User: The target is an Actinomycetota transcriptional regulator: MFDTDQYWVQAAPFRALVARFLDLTGLPWPLIARHAGVPPAVVHRLLYGRDGRAPGRIPSDCARRLLAVDETQLVRLARDRYR

The starting binder is a nanobody: DVQLVESGGGVVQPGGSLRLSCVASGYTDAILEIGWYRQAPGKEREKVAHIDVLGEINYADSAKGRFTISRDESKNTVYLQMNSLRPEDTAAYYCRARDLLTKVDYWGQGTLVTVSS

This is the structural model for those sequences.
């Protein structure tokens, strides 16, 4: 119940995961962010960095939401959009 | 490919301590889980401890309270601090990493720990 760990995790695995979602689906990154329930700014920084520098860490809650994305549902979303 | 190199094994007396290190290399940026396994002579390999991609830690019952896993993210290194060692801890200790995207397991070559008087 108590999640006392407000913490930041290594970003690199989640950058790789988001890149996979993009590659798999062809969806614009904002739709991936919306589907995952992750703030667009977090996903944008993850993909493109800030001032040319990729973030080293992201919030654990964002990481959990990205891990929870069902790739099958994401592919279905892409098919519906590009029909 | 990911490469894992263990070190820090050796011979210690019962009650002693050792710190094992596992250095990861080879362009890894998507590891789901990394941890330690061990295999004693004539026994099956068993999990000792791991850290998942969210930094959450899990220990085998045999390790709880005596062993501590930790990670130095700046060095791509995972440690196993082993305290209060017992003869039954004698084993080859292996580092294992699992890739988030491919689900492939990578194993190190092992480092030997011997606990005897």
């Amino acid at each position: 119940m108590f999640d006392t760990d407000q913490y930041w995790v290594q970003a690199a695995p989640f950058r790789a995961l988001v890149a996979r979602f993009l590659d798999l689906t062809g969806l614009p990154w904002p739709l991936i962010a919306r589907h995952a329930g992750v703030p667009p700014a977090v996903v944008h920084r993850l993909l493109y960095g800030r001032d040319g520098r990729a973030p080293g860490r992201i919030p654990s809650d964002c990481a959990r939401r990205l891990l929870a994305v069902d790739e099958t549902q994401l592919v279905r979303l892409a098919r519906d959009r590009y029909r | 490919d990911v490469q894992l190199v263990e070190s820090g094994g050796g011979v210690v007396q019962p009650g002693g301590s050792l710190r094992l290190s596992c250095v990861a290399s080879g362009y890894t940026d998507a590891i789901l889980e990394i941890g330690w396994y061990r295999q004693a002579p004539g026994k099956e390999r068993e999990k000792v401890a791991h850290i998942d991609v969210l930094g959450e830690i899990n220990y085998a019952d045999s390790a709880k309270g005596r062993f501590t896993i930790s990670r130095d993210e700046s060095k791509n290194t995972v440690y196993l601090q082993m305290n209060s060692l017992r003869p039954e801890d004698t084993a080859a200790y292996y580092c294992r990493a699992r890739d988030l995207l491919t689900k492939v397991d990578y194993w190190g070559q092992g480092t030997l720990v011997t606990v005897s008087s």

How does it sit, numbering each chain sequentially?

Expert: All structures and binding effects here are computed, not measured. In CDR2, the binder's V53 rests against target P13, F14 and L67, while L54 and E56 reach the helix carrying target R64. In CDR3, L100 meets target P13, and L101 lies along A16, L17 and R20. Framework E73 hydrogen-bonds to target Q10 and forms a salt bridge with R57.

User: The first candidate changes L to W at position 54 and L to E at 101. L54 contacts target A63, R64 and L67, with a backbone hydrogen bond to Y7; L101 covers A16, L17 and R20. Would this strengthen the predicted grip?

Expert: No, the predicted grip weakens, and no reliable pose emerges. Tryptophan may be too bulky, or glutamate too polar; their effects cannot be separated.

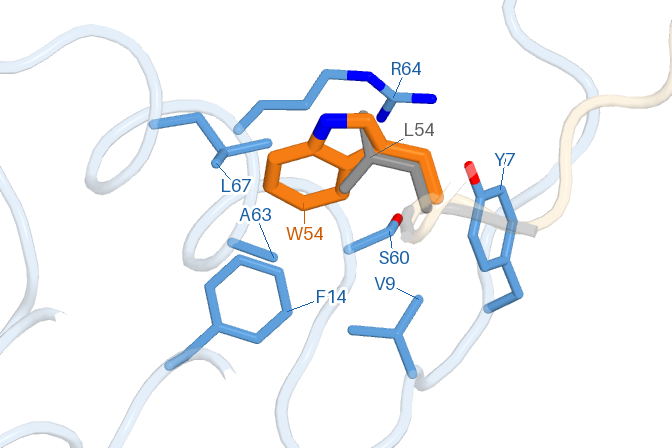
L to W at 54, overlaid on the earlier pose near target A63, R64 and L67, with the old side chain gray, the new orange and target residues blue. Only one of the repeated predictions is pictured each time, with dashes for its possible hydrogen bonds; only those that persist from model to model count as bonds in the text.

User: Following E to N at position 56, which forms a salt bridge with target R64, how does the binder compare?

Expert: It is predicted to bind worse, with its placement uncertain. Neutral asparagine cannot keep the charge pairing, which may matter in this setting.

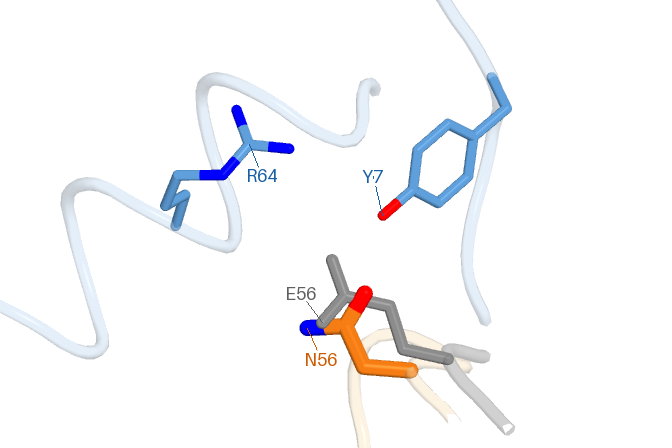
E to N at 56, with target Y7 and R64.

User: Take D to E at position 29, which grazes target A12 and P13, plus L to V at 54, beside A63, R64 and L67. Is this likely to strengthen predicted binding?

Expert: No, it is predicted to weaken it. The pose is unresolved; valine may be too short, though either mutation could be responsible.

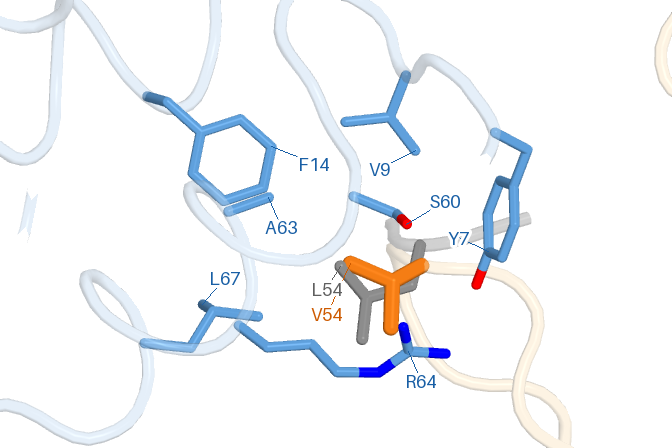
L to V at 54, near target A63, R64 and L67.

User: Does A to P at position 30, which brushes target P13 and A16, improve or worsen predicted binding?

Expert: It worsens predicted binding and leaves no dependable pose. Proline might constrain CDR1 unfavorably.

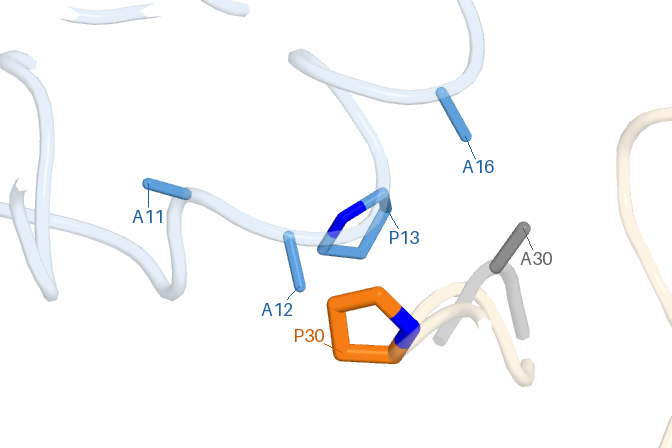
A to P at 30, overlaid on the earlier pose near target P13 and A16.

User: Is the binder improved by L to T at position 54, against target A63, R64 and L67?

Expert: It appears not; predicted binding worsens, without a clear pose. Shorter, more polar threonine probably covers that patch less well.

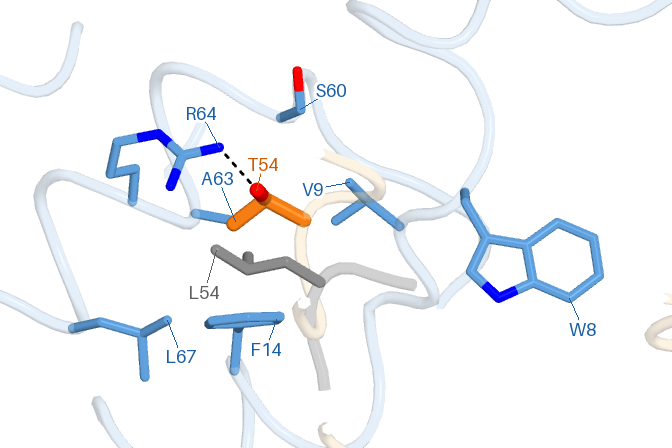
L to T at 54, near target A63, R64 and L67.

User: Is affinity expected to increase with A to Y at position 30, near target P13 and A16, and L to I at 54, on the R64 helix?

Expert: No, a decrease is expected, and the placement is doubtful. Tyrosine could crowd the interface, or isoleucine's earlier branching could fit poorly.

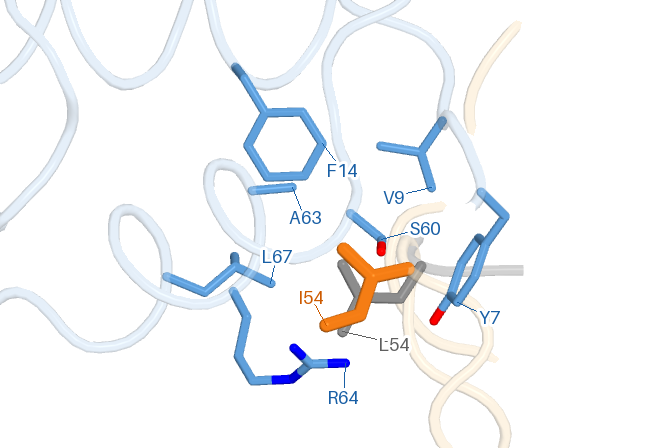
L to I at 54, near target A63, R64 and L67.

User: Would A to M at position 30 and I to Q at 31 tighten the modelled grip? A30 skims target P13 and A16; I31 has no consistent contact.

Expert: No, the modelled grip loosens. Without a trustworthy pose, the cause is unclear, and the starting sequence remains the working design.

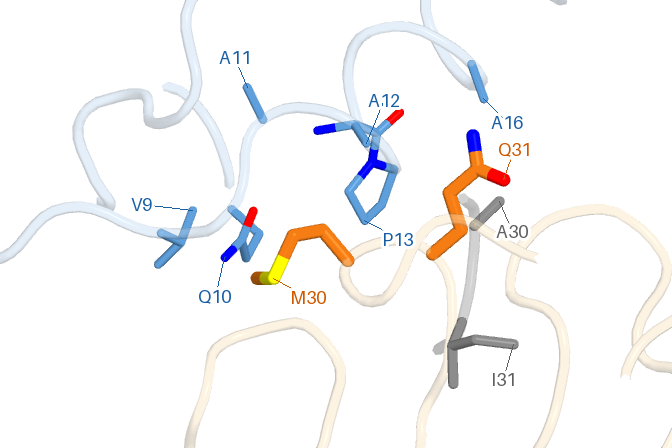
A to M at 30 and I to Q at 31, overlaid on the earlier pose near target A12, P13 and A16.

User: Following L to G at position 32, which has no lasting target contact, and E to N at 56, the partner of target R64, how does it compare?

Expert: It is predicted to bind far better, and both mutations enter the working design. G32 makes no steady contact and N56 only brushes target Y7, but binder L100 now reaches L67. Since N56 alone fared worse, glycine appears to make the difference, perhaps by giving neighboring loops room to settle.

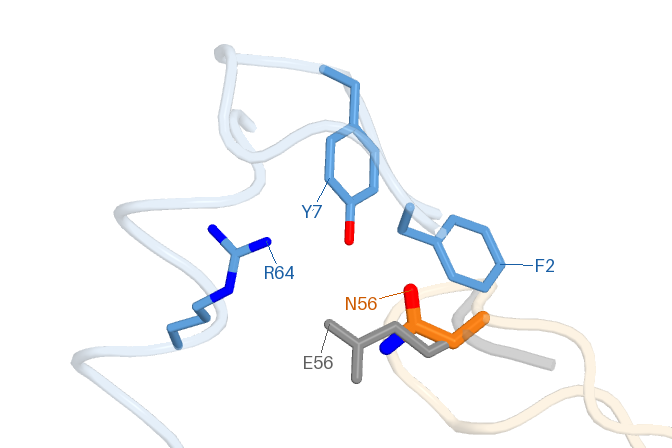
E to N at 56, with target F2, Y7 and R64.

User: Are D to E at position 29 and L to F at 100 likely to strengthen predicted binding? D29 grazes target A12 and P13; L100 now contacts P13, L17 and L67.

Expert: No, they are predicted to weaken it. E29 rests on A12 and F100 keeps leucine's partners, but binder E73 loses its packing against Q10, and L101 against R20. The larger ring may displace the binder, though this pair cannot establish that.

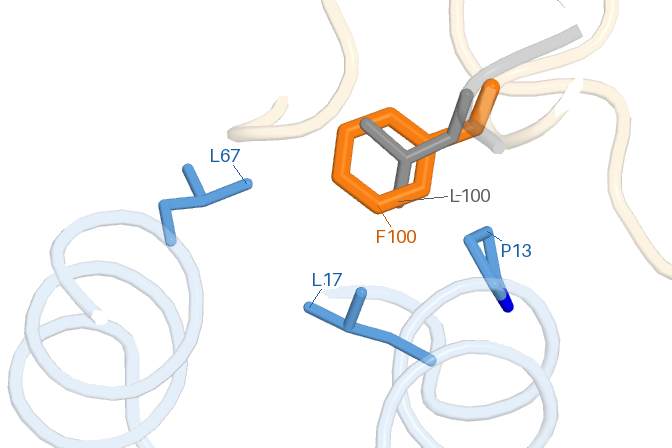
L to F at 100, with target P13, L17 and L67.

User: Does K to R at position 103, which makes no regular target contact, help or hurt?

Expert: Neither; the prediction looks neutral. Arginine keeps the charge and likewise finds no steady partner.

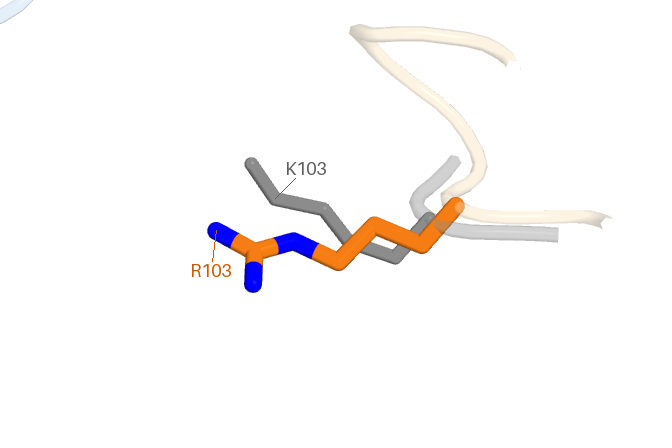
K to R at 103, with no target residue close enough to draw.

User: Is the binder improved by N to R at position 56, which lightly touches target Y7?

Expert: It appears not; predicted binding hardly changes. Arginine also just brushes Y7, and binder V53 loses contact with P13. Position 56 now seems peripheral.

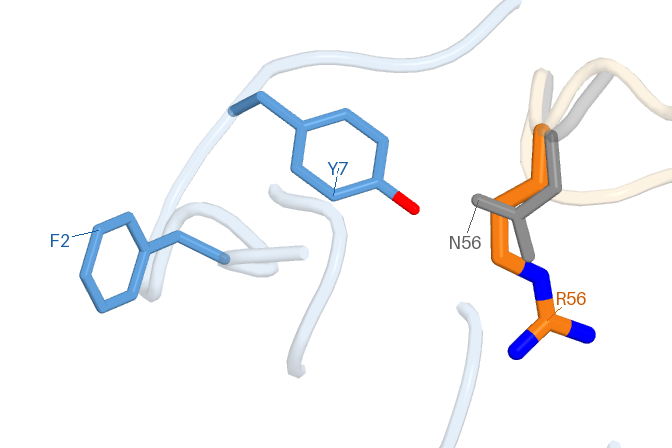
N to R at 56, with target F2 and Y7.

User: Is affinity expected to increase with L to V at position 100, which sits against target P13, L17 and L67?

Expert: No, a decrease is expected. Valine retains only P13, and binder V53 loses its own P13 contact. The shorter side chain apparently cannot span this hydrophobic patch.

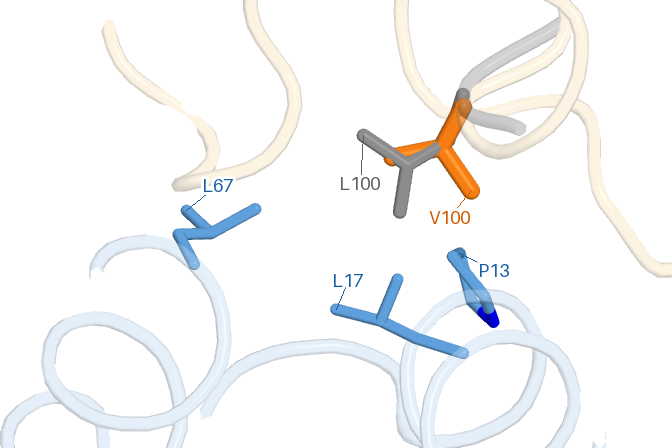
L to V at 100, with target P13, L17 and L67.

User: Would N to T at position 56, at the edge of target Y7, strengthen the computed grip?

Expert: No, predicted binding stays roughly where it was. Threonine has no steady contact, and a hydrogen bond from binder R71 to target Q10 disappears at little apparent cost.

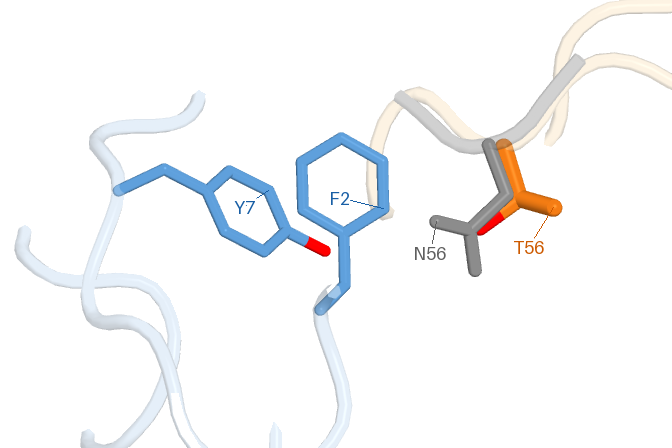
N to T at 56, with target F2 and Y7.

User: How does it compare after L to V at position 54 and L to I at 100? L54 contacts target Y7, A63, R64 and L67; L100 contacts P13, L17 and L67.

Expert: It is predicted to bind far worse. V54 keeps only the backbone bond to Y7, and I100 only P13. Binder V53 also loses packing against P13, and E73 against Q10. Both replacements branch close to the backbone and probably lack leucine's reach, though their shares of the loss are unknown.

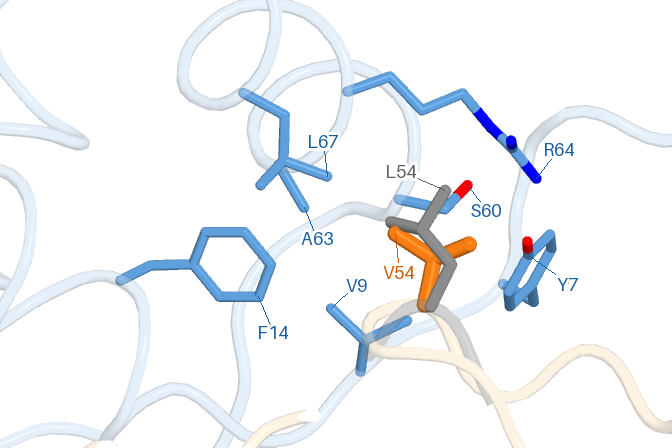
L to V at 54, near target Y7, A63, R64 and L67.

User: Is D to E at position 29 alone, beside target A12 and P13, likely to strengthen predicted binding?

Expert: No, it is predicted to be about neutral. Glutamate lies against A12 and forms a salt bridge with R15, whose benefit may be offset by giving up water. This suggests that F100 drove the loss when the two were paired.

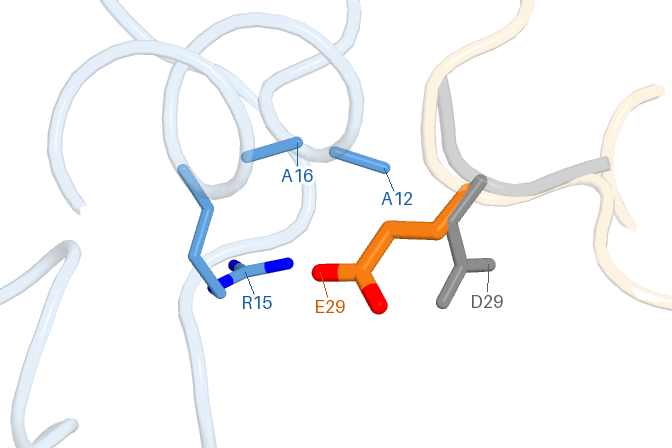
D to E at 29, with target A12, R15 and A16.

User: Does G to I at position 55, which has no stable target contact, improve or worsen modelled binding?

Expert: It improves predicted binding and joins the working design. Isoleucine settles against target Y7 and V9, probably burying nonpolar surface that glycine left uncovered. Binder D29 also closes on A12, while R71 loses its bond to Q10.

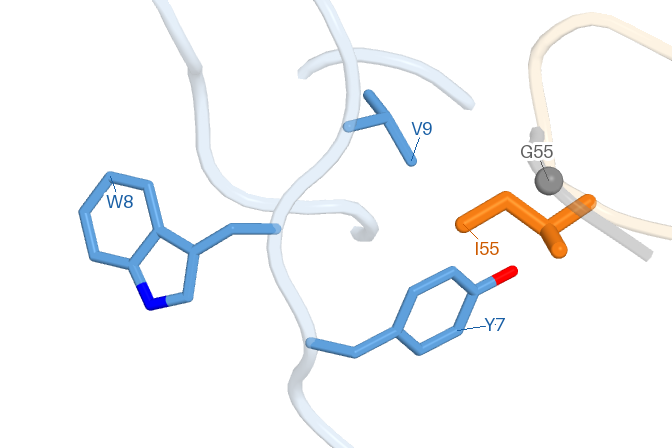
G to I at 55, with target Y7, W8 and V9.

User: Is the binder improved by G to R at position 32, which makes no steady target contact?

Expert: It appears not; predicted binding is far worse. Arginine only grazes target L67, which does not explain the drop. Since leucine also fared worse than glycine here, the position may need space or backbone flexibility.

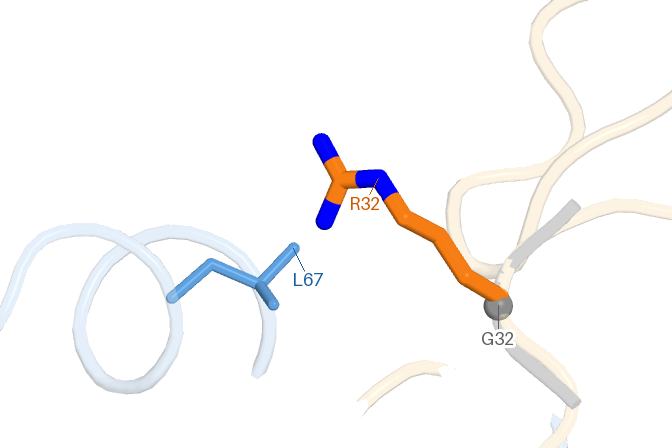
G to R at 32, with target L67.

User: Is affinity expected to rise with A to V at position 30, which brushes target A16?

Expert: No, little change is expected. Valine makes the same faint contact, so alanine stays.

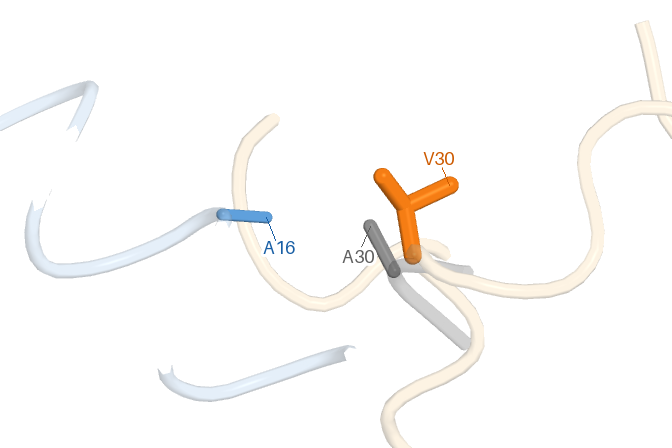
A to V at 30, with target A16.

User: Which design is best overall?

Expert: The one carrying L to G at 32, G to I at 55 and E to N at 56: DVQLVESGGGVVQPGGSLRLSCVASGYTDAIGEIGWYRQAPGKEREKVAHIDVLININYADSAKGRFTISRDESKNTVYLQMNSLRPEDTAAYYCRARDLLTKVDYWGQGTLVTVSS

It is predicted to bind far better than the start, with moderate confidence in the interface.

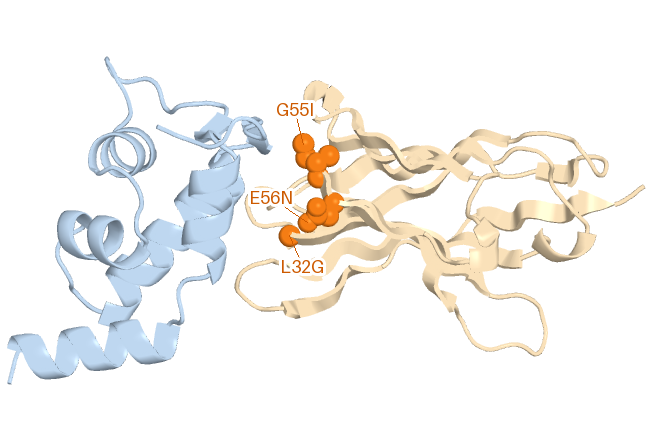
The final complex, target pale blue and binder pale orange, with side chains that differ from the start as orange spheres.

User: What does this target want from a binder?

Expert: The predictions favor nonpolar side chains of the right shape: binder L54 against target A63, R64 and L67, I55 against Y7 and V9, and L100 against P13 and L67. V53 covers P13, F14 and L67, L101 covers A16, L17 and R20, and E73 pairs with R57, though none of these three was varied alone.

They also favor glycine at binder position 32; with it in place, 29, 30, 56 and 103 tolerate the substitutions tried singly. They argue against a large side chain at 32, replacing leucine at 54 or 100, and proline or possibly bulky residues at 30. An added salt bridge at the rim brings no clear predicted gain.